The target is a HEAT repeat protein from Actinomycetes, possibly a single domain of it, and the binder is a nanobody (VHH). Residues are numbered sequentially along each chain shown.

Target sequence: MADDPDARVRIAAFHALSCDRCKSDSCAPGPDRVLEPALHHLSSDPDPQVRLRAAELVGKFAHSDARAVAALKASHTKDPSPAVRKKAGWYAPGGTIYERTAPPAP

Starting binder sequence: EVQLVESGGGVVQPGGSLRLSCVASRILSRGSSMAWYRQTPGNQRDWLATINYYGISYYADSVKGRFTVSRDNAKNTVYLQMNSLRPEDTALYYCRDTLRGYWGQGTLVTVSS

In silico complex, binder last:
């Protein structure tokens, strides 16, 4: 559940919405069902380990969604955890992972 | 269910300012991030800004420096201060509870000379 007190349960809750335990197409989440919970937890989760994992998930959208870029930049500069700041920086523009995962030019 | 009501839209000249408000019908949870979007006819809604419960905010590049999001948790209200408005800012503006996915009905902003 996205608001569960256990951080690992919070991450697993929105991941479970995409798992094959759900029947048919009605359970298949769109990109916003993954990105929006990840953005929320990156900006708001009290546990820095949850915010670290959220940064990785948000980073998957850094080349396609402006919210992802803006959130990663904010976490890179403002997160109270040095580890979260560092991780977010890898996925933000200019970061090592961001550059390595850039799509080919059209 | 949370209902969100936007207000403060109107007609303004280029270079002008407006302040939008979004009032929630119930107390927003501590985990709620609130966002502003806008939409022009025939286009998808564009994300503009997000603010978390603790006041940490981030912005789309197109509005950074001109728009400021803030919140008053005691009033269940989120604000969007829009400065240096341009004709391309003409749109229907929505607020959104990003955790629960609720949308408001929108408030129209028209920037024309």
């Amino acid at each position: 559940m996205a608001d569960d007190p256990d951080a690992r349960v919070r991450i697993a809750a929105f991941h479970a919405l995409s798992c094959d335990r759900c029947k048919s197409d009605s359970c298949a989440p769109g990109p916003d069902r993954v990105l929006e919970p990840a953005l929320h937890h990156l900006s708001s989760d009290p546990d820095p380990q949850v915010r670290l994992r959220a940064a990785e998930l948000v980073g998957k959208f850094a080349h396609s969604d402006a919210r992802a870029v803006a959130a990663l930049k904010a976490s890179h500069t403002k997160d109270p955890s040095p580890a979260v700041r560092k991780k977010a920086g890898w996925y933000a523009p200019g970061g090592t992972i961001y550059e390595r995962t850039a799509p080919p030019a059209p | 269910e949370v209902q969100l009501v936007e207000s403060g839209g109107g007609v303004v000249q280029p270079g002008g300012s407006l302040r939008l408000s979004c009032v929630a019908s119930r107390i927003l949870s501590r985990g709620s991030s609130m966002a502003w979007y806008r939409q022009t006819p025939g286009n998808q809604r564009d994300w503009l800004a997000t603010i978390n419960y603790y006041g940490i905010s981030y912005y789309a590049d197109s509005v950074k420096g001109r728009f400021t999001v803030s919140r008053d948790n005691a009033k269940n209200t989120v604000y969007l201060q829009m400065n240096s408005l341009r004709p391309e800012d003409t749109a229907l503006y929505y607020c959104r509870d990003t955790l629960r996915g609720y949308w408001g009905q929108g408030t129209l902003v028209t920037v024309s000379s």

Everything below, structures and outcomes alike, was computed from predicted complexes and judged at the interface; nothing was measured.

## Mutant 1: T98K

This edit replaced a small polar threonine in the binder's CDR3 with a long, positively charged lysine. It would seem that T98K leaves predicted affinity for the target lower than the starting design's, so the starting design remained the incumbent. T98 had made only slight contact with the target's E36. With lysine there, the model did not settle on a reliable placement, so no new contact can be read. Opposite charges attract, and a lysine near E36 might have been expected to help; the contacts do not explain why it didn't.

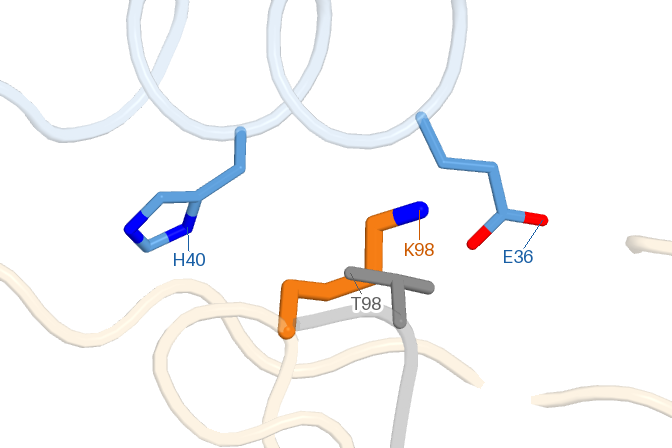
Close-up of T98K, with the old side chain in gray, the new one in orange, and the target's E36 and H40 in blue. The close-ups each come from a single predicted structure, whose polar contacts are dashed; only those that persist from model to model count as bonds in the text.

## Mutant 2: Y59W

Here a tyrosine in the binder's CDR2 became tryptophan, a larger aromatic. If Y59W is made, the binder is predicted to bind the target about equally well, and the incumbent was kept. Y59 had only grazed the target's A70, and W59 did the same. The likely reason is simple: this side chain sits at the margin of the interface, and the extra aromatic surface found nothing more to touch.

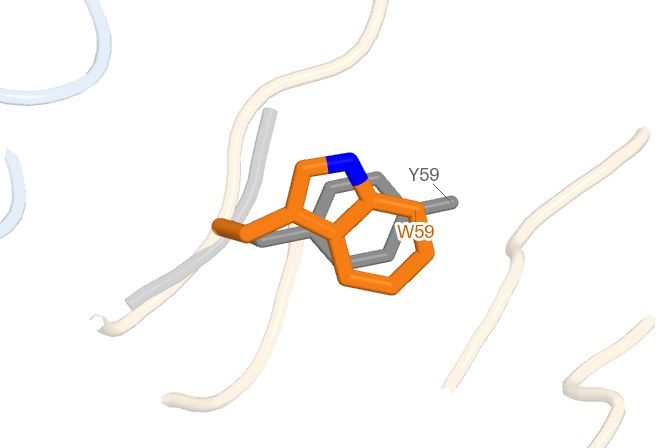
Close-up of Y59W, where no target residue is close enough to be drawn.

## Mutant 3: Y58Q

One position earlier in CDR2, the binder's tyrosine became glutamine, which is polar and not aromatic. The Y58Q variant is predicted to lose affinity for the target, and the incumbent stood. Y58 had rested against the target's A70 and A71, two small nonpolar residues on a helix. The model gave Q58 no dependable position. Glutamine probably suits this patch poorly because its polar end gains little from alanine side chains.

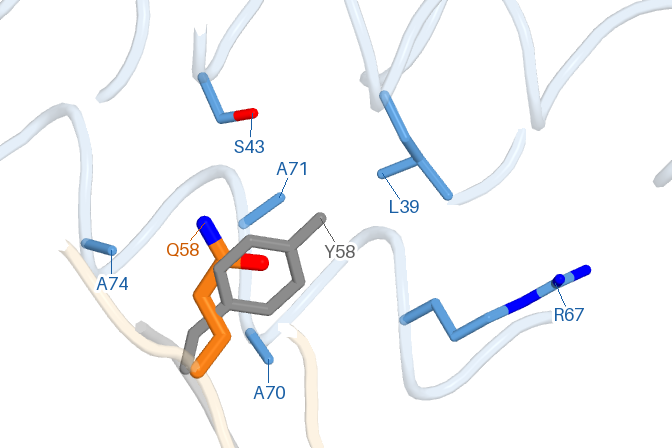
Close-up of Y58Q, with the target's L39, S43, R67, A70, A71 and A74.

## Mutant 4: Y58L

The same tyrosine was next exchanged for leucine, which is nonpolar but has no ring. The predicted effect of Y58L on binding was neutral, so the incumbent did not change. L58 kept the contacts Y58 had made with the target's A70 and A71. Set beside Y58Q, this suggests that the position needs a sizeable nonpolar surface more than it needs an aromatic ring or a hydroxyl.

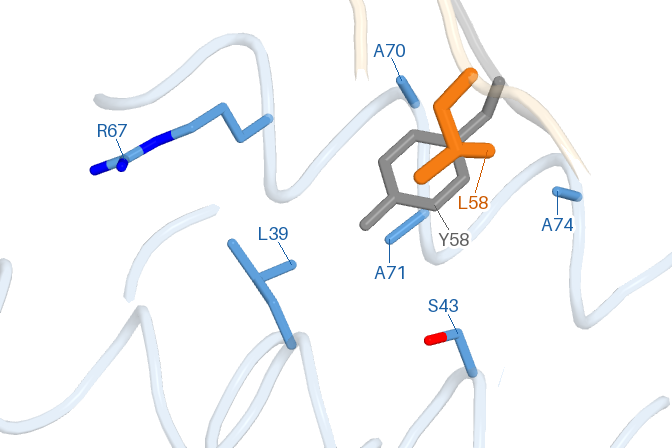
Close-up of Y58L, with the target's L39, S43, R67, A70, A71 and A74.

## Mutant 5: R96N

In the binder's CDR3, a positively charged arginine became asparagine, which is shorter and uncharged. It would seem that R96N leaves computed affinity for the target lower, and the incumbent was retained. R96 had formed a salt bridge with the target's E36. Asparagine cannot form one, and the model found no trustworthy arrangement for it. Losing the charge pairing is the probable cause.

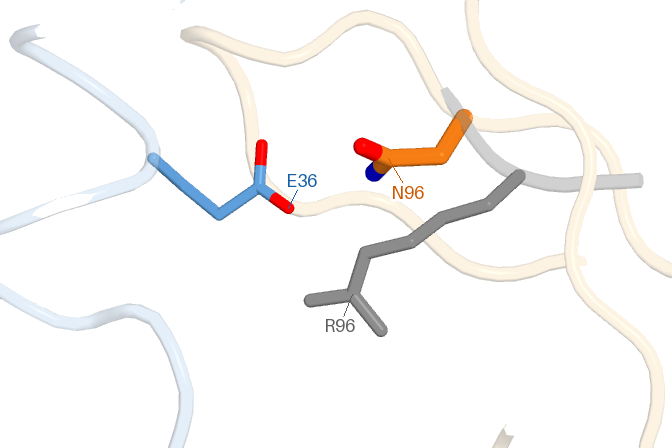
Close-up of R96N, with the target's E36.

## Mutant 6: I56M

This edit changed a branched isoleucine in the binder's CDR2 to methionine, which is also nonpolar but longer and more flexible. If I56M is made, the binder is predicted to bind the target better. The design carrying I56M became the incumbent. I56 had held no steady contact with the target, whereas M56 lay against S43 and A74. The unbranched side chain could presumably reach a surface that isoleucine did not.

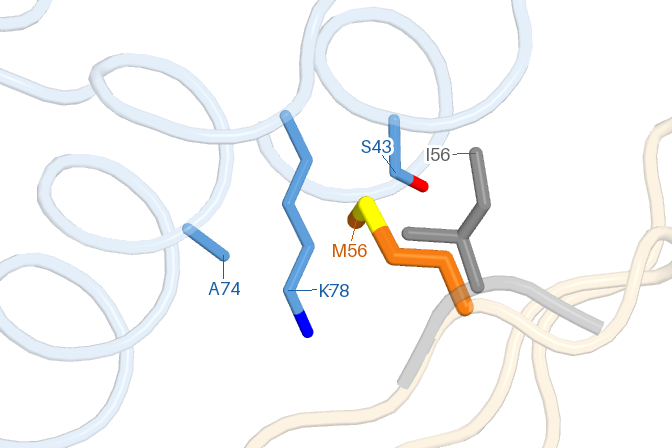
Close-up of I56M, with the target's S43, A74 and K78.

## Mutant 7: R100K

Near the end of the binder's CDR3, arginine was swapped for lysine, keeping the positive charge. The R100K variant is predicted to keep the affinity of the incumbent, which therefore stayed in place. R100 had no lasting contact with the target, while K100 formed a salt bridge with D3, in a loop. A new salt bridge sounds like a clear gain, yet the prediction did not move. One exposed to water may add little, because both charges are already well satisfied by solvent.

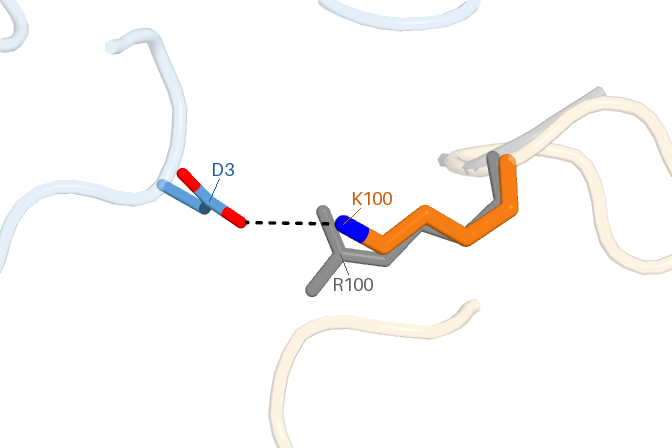
Close-up of R100K, with the target's D3.

## Mutant 8: T98Y

Position 98 in the binder's CDR3 came up again, this time with threonine replaced by the large aromatic tyrosine. The predicted effect of T98Y on binding was favorable, and the new incumbent carried both I56M and T98Y. In the previous incumbent, T98 had leaned on the target's E36. Y98 kept that contact and added L39, a nonpolar neighbor that an aromatic ring can cover. Elsewhere, the binder's S33 now packed against H40 and hydrogen-bonded to it through both its backbone and its side chain. The broader contact of Y98 and the new bonds of S33 may both have contributed; the prediction does not separate them.

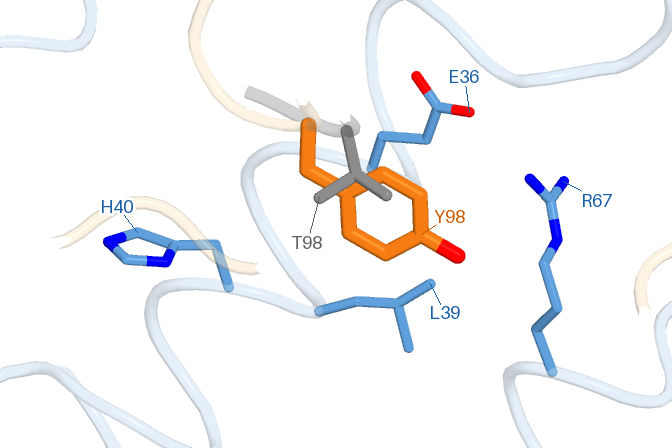
Close-up of T98Y, with the target's E36, L39, H40 and R67.

## Mutant 9: R96T

The CDR3 arginine was tested again, now as threonine, which is short and uncharged. It would seem that R96T leaves modelled affinity for the target far lower, so the incumbent was unchanged. R96 had both packed against the target's E36 and paired with its charge. T96 could not be placed with any confidence. As with R96N, the likeliest explanation is the lost positive charge opposite E36.

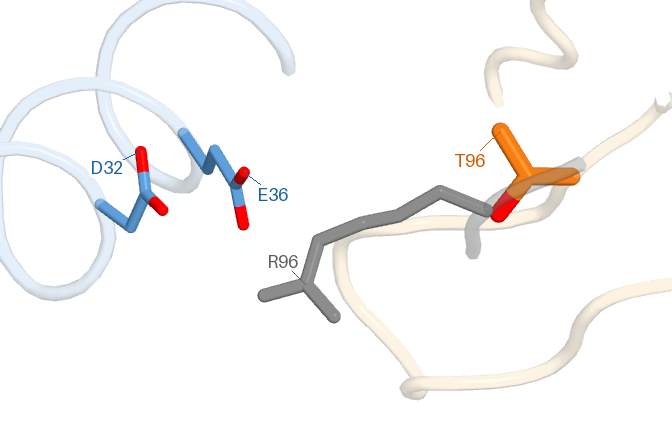
Close-up of R96T, with the target's D32 and E36.

## Mutant 10: G31A

In the binder's CDR1, glycine became alanine, an addition of a single methyl group. If G31A is made, the binder is predicted to bind the target about as well as before, and the incumbent was kept. In this incumbent G31 only brushed the target's H40, and A31 did likewise. So small an addition apparently neither disturbed the loop nor gave it anything new to hold.

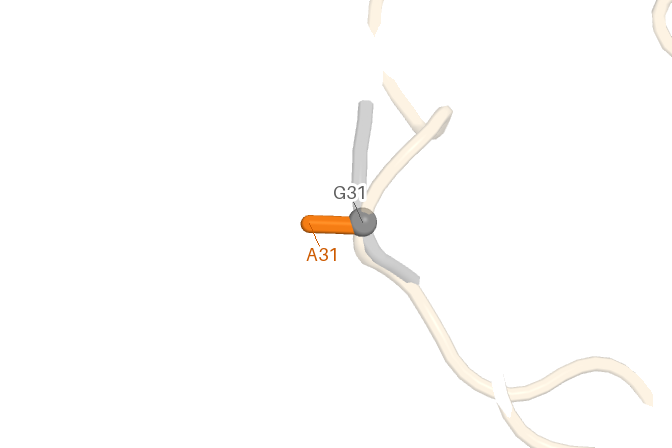
Close-up of G31A, where no target residue is close enough to be drawn.

## Mutant 11: G31L

The same glycine was then changed to leucine, which is far bulkier. The G31L variant is predicted to lose affinity for the target, leaving the incumbent as it was. L31 no longer held any steady contact with the target, not even the faint one G31 had with H40. The binder's M56 did gain contact with K78, but that did not make up the difference. A large nonpolar side chain with no target surface to cover is a plausible cost here, whereas alanine was small enough to be tolerated.

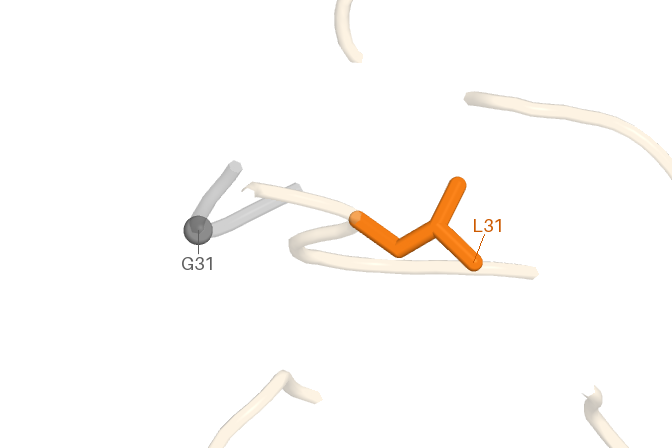
Close-up of G31L, with the old binder laid onto the new pose and no target residue close enough to be drawn.

## Mutant 12: Y58F

Back in CDR2, the binder's Y58 was replaced by phenylalanine, which keeps the ring and drops the hydroxyl. The predicted effect of Y58F on binding was detrimental, and the incumbent stood. F58 still covered the target's A70 and A71 and even reached A74. Meanwhile, the binder's framework residue W47 lost its contact with A70. That loss may have mattered, but the contacts at position 58 itself do not account for the result.

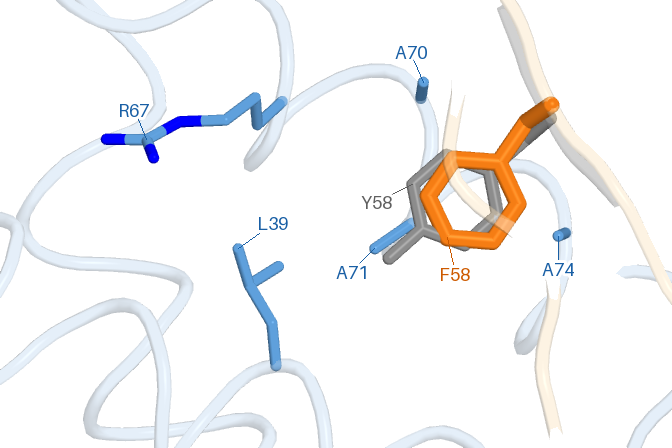
Close-up of Y58F, with the target's L39, R67, A70, A71 and A74.

## Mutant 13: Y58S

Serine, small and polar, was next at this position. It would seem that Y58S leaves predicted affinity for the target lower, so the incumbent was retained. S58 still touched the target's A70 but gave up A71. The binder's L99 picked up a contact with D3, which was evidently not enough to compensate. Serine probably offers too little nonpolar surface for this alanine patch, in keeping with the results for glutamine and leucine.

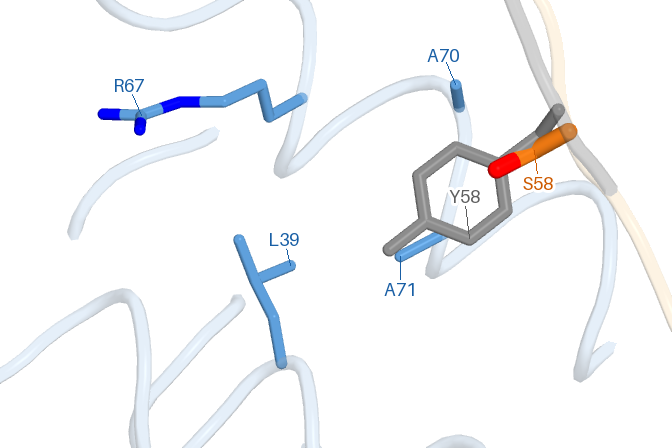
Close-up of Y58S, with the target's L39, R67, A70 and A71.

## Mutant 14: S32R

In the binder's CDR1, a small serine became a long, positively charged arginine. If S32R is made, the binder is predicted to bind the target worse, and the incumbent did not change. S32 had grazed the target's H40; R32 grazed H40 and S44 without a firm hold on either. Around it, the side chain of the neighboring S33 traded its hydrogen bond with H40 for one with S43, while M56 gained K78 and L99 gained D3. On balance these contacts do not explain the decline, though it is notable that the new charge found no acidic partner.

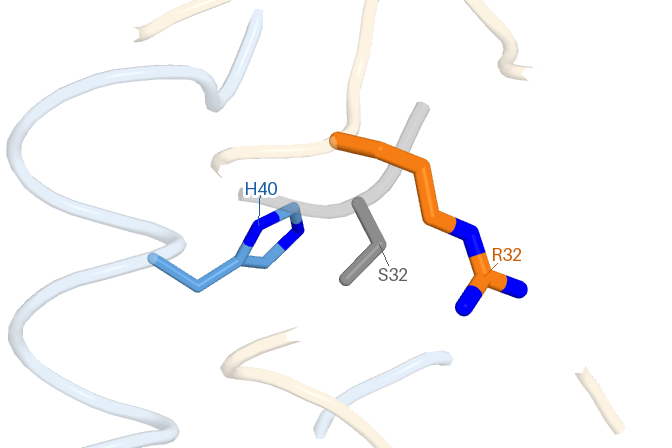
Close-up of S32R, with the target's H40.

## Mutant 15: Y98E

The CDR3 tyrosine introduced earlier was now replaced by glutamate, which is negatively charged. The Y98E variant is predicted to lose a great deal of affinity for the target, so the incumbent, with Y98, remained. Y98 had covered the target's E36 and L39. The model could not place E98 reliably. Two causes seem likely together: the aromatic surface was gone, and a negative charge had been brought near the negative E36.

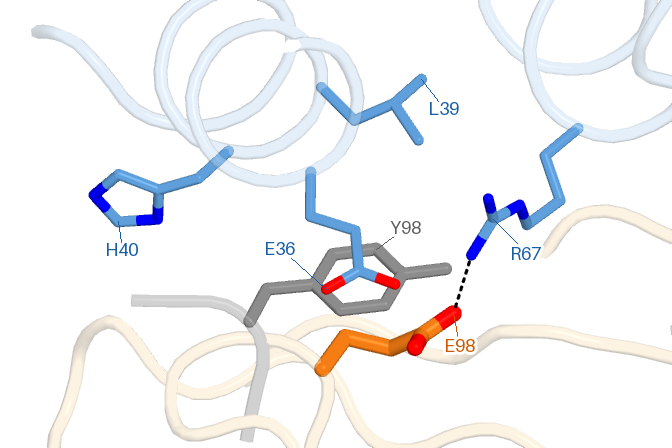
Close-up of Y98E, with the target's E36, L39, H40 and R67.

## Mutant 16: N52G

This edit cut a CDR2 asparagine in the binder back to glycine, which has no side chain beyond a hydrogen. The predicted effect of N52G on binding was strongly favorable, and the incumbent now carried I56M, T98Y and N52G. On paper the edit looks like a loss, since the side chain of N52 had hydrogen-bonded to the backbone of the target's S43, and G52 only skimmed S43 and S44. W47 also lost its contact with A66. In exchange, the side chain of S33 bonded to the backbone of H40 and to S43, and the backbone of Y53 bonded to S44. Removing the side chain may have let the neighboring loops sit closer to the target.

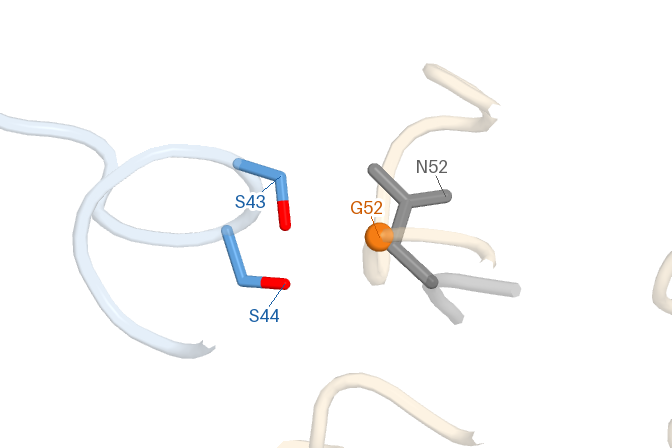
Close-up of N52G, with the target's S43 and S44.

## Mutant 17: Y58F

Phenylalanine was tried again at the binder's position 58, now in the design carrying N52G. It would seem that Y58F leaves computed affinity for the target about where it was, and the incumbent was kept. F58 held the target's A70, A71 and A74 and added L39. Other contacts shifted: Y54 gained P46, while M56 gained S43 but let go of S75, K78 and D79. These gains and losses may simply have offset one another. The same edit had looked harmful in the earlier background, so its effect appears to depend on the surrounding design.

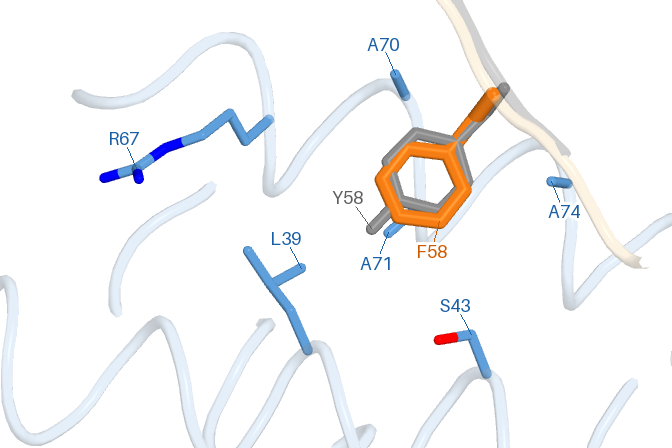
Close-up of Y58F in the later background, with the target's L39, S43, R67, A70, A71 and A74.

## Mutant 18: G52V

The new CDR2 glycine was replaced by valine, a branched nonpolar residue. If G52V is made, the binder is predicted to bind the target far worse, so G52 stayed in the incumbent. V52 did pack against the target's S43, and W47 regained A66. But the side-chain bonds from S33 to S43 and to the backbone of H40 disappeared, as did the backbone bond from Y53 to S44. The bulk at position 52 probably kept those neighbors from their polar partners.

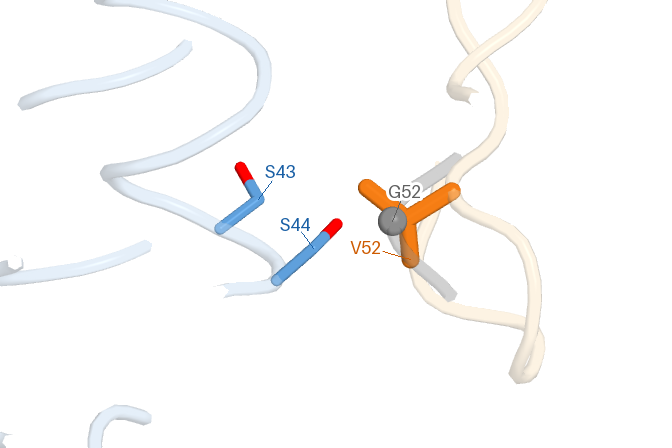
Close-up of G52V, with the target's S43 and S44.

## Mutant 19: R30F

In the binder's CDR1, a positively charged arginine became phenylalanine, aromatic and uncharged. The R30F variant is predicted to keep the affinity of the incumbent, which was not replaced. R30 had packed against the target's D3 and formed a salt bridge with it; F30 had no steady contact at all. Losing the pairing carried no visible cost, which fits the earlier finding that gaining one with D3 through K100 brought no visible benefit.

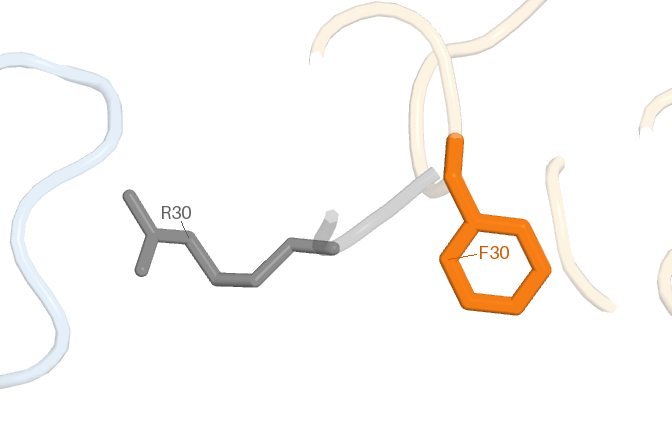
Close-up of R30F, with the old binder laid onto the new pose and no target residue close enough to be drawn.

## The final design

The best design overall was the starting nanobody with I56M, T98Y and N52G. It was predicted to bind far better than the start.

Final binder sequence: EVQLVESGGGVVQPGGSLRLSCVASRILSRGSSMAWYRQTPGNQRDWLATIGYYGMSYYADSVKGRFTVSRDNAKNTVYLQMNSLRPEDTALYYCRDYLRGYWGQGTLVTVSS

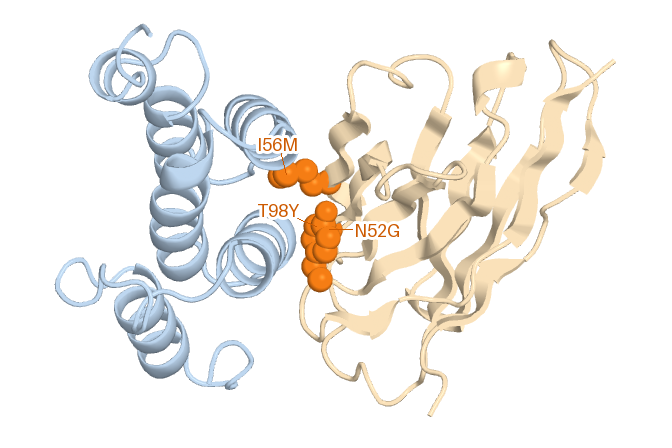
The whole final complex, with the target in pale blue, the binder in pale orange, and the side chains that differ from the start shown as orange spheres.

## What this target wants from a binder

The predictions favor a positive charge facing the target's E36. R96 supplied it, and both uncharged replacements did worse. Beside it, position 98 favored a broad aromatic: tyrosine covered E36 and L39, while lysine and glutamate both fell short, so a charge of either sign is best avoided there.

Along the alanine patch of A70, A71 and A74, position 58 called for a large, mostly nonpolar side chain. Tyrosine served throughout and leucine matched it, but phenylalanine's result varied with the background. Glutamine and serine were poor choices. At position 56, methionine's reach was preferred to isoleucine, the only alternative compared.

Near H40, S43 and S44, the predictions favored small residues that let the loops approach. Glycine at 52 was much better than asparagine or valine; position 31 tolerated alanine but not leucine; and arginine at 32 was unfavorable. S33 and the backbone of Y53 supplied hydrogen bonds here in the final model, although neither residue was itself varied.

Finally, not every contact deserves effort. Salt bridges to the loop residue D3 came and went without changing the outcome, and enlarging Y59 at the edge gained nothing. What the predictions rewarded was close fit over the helices, a well-placed charge at E36, and little bulk where the loops meet the target's polar residues.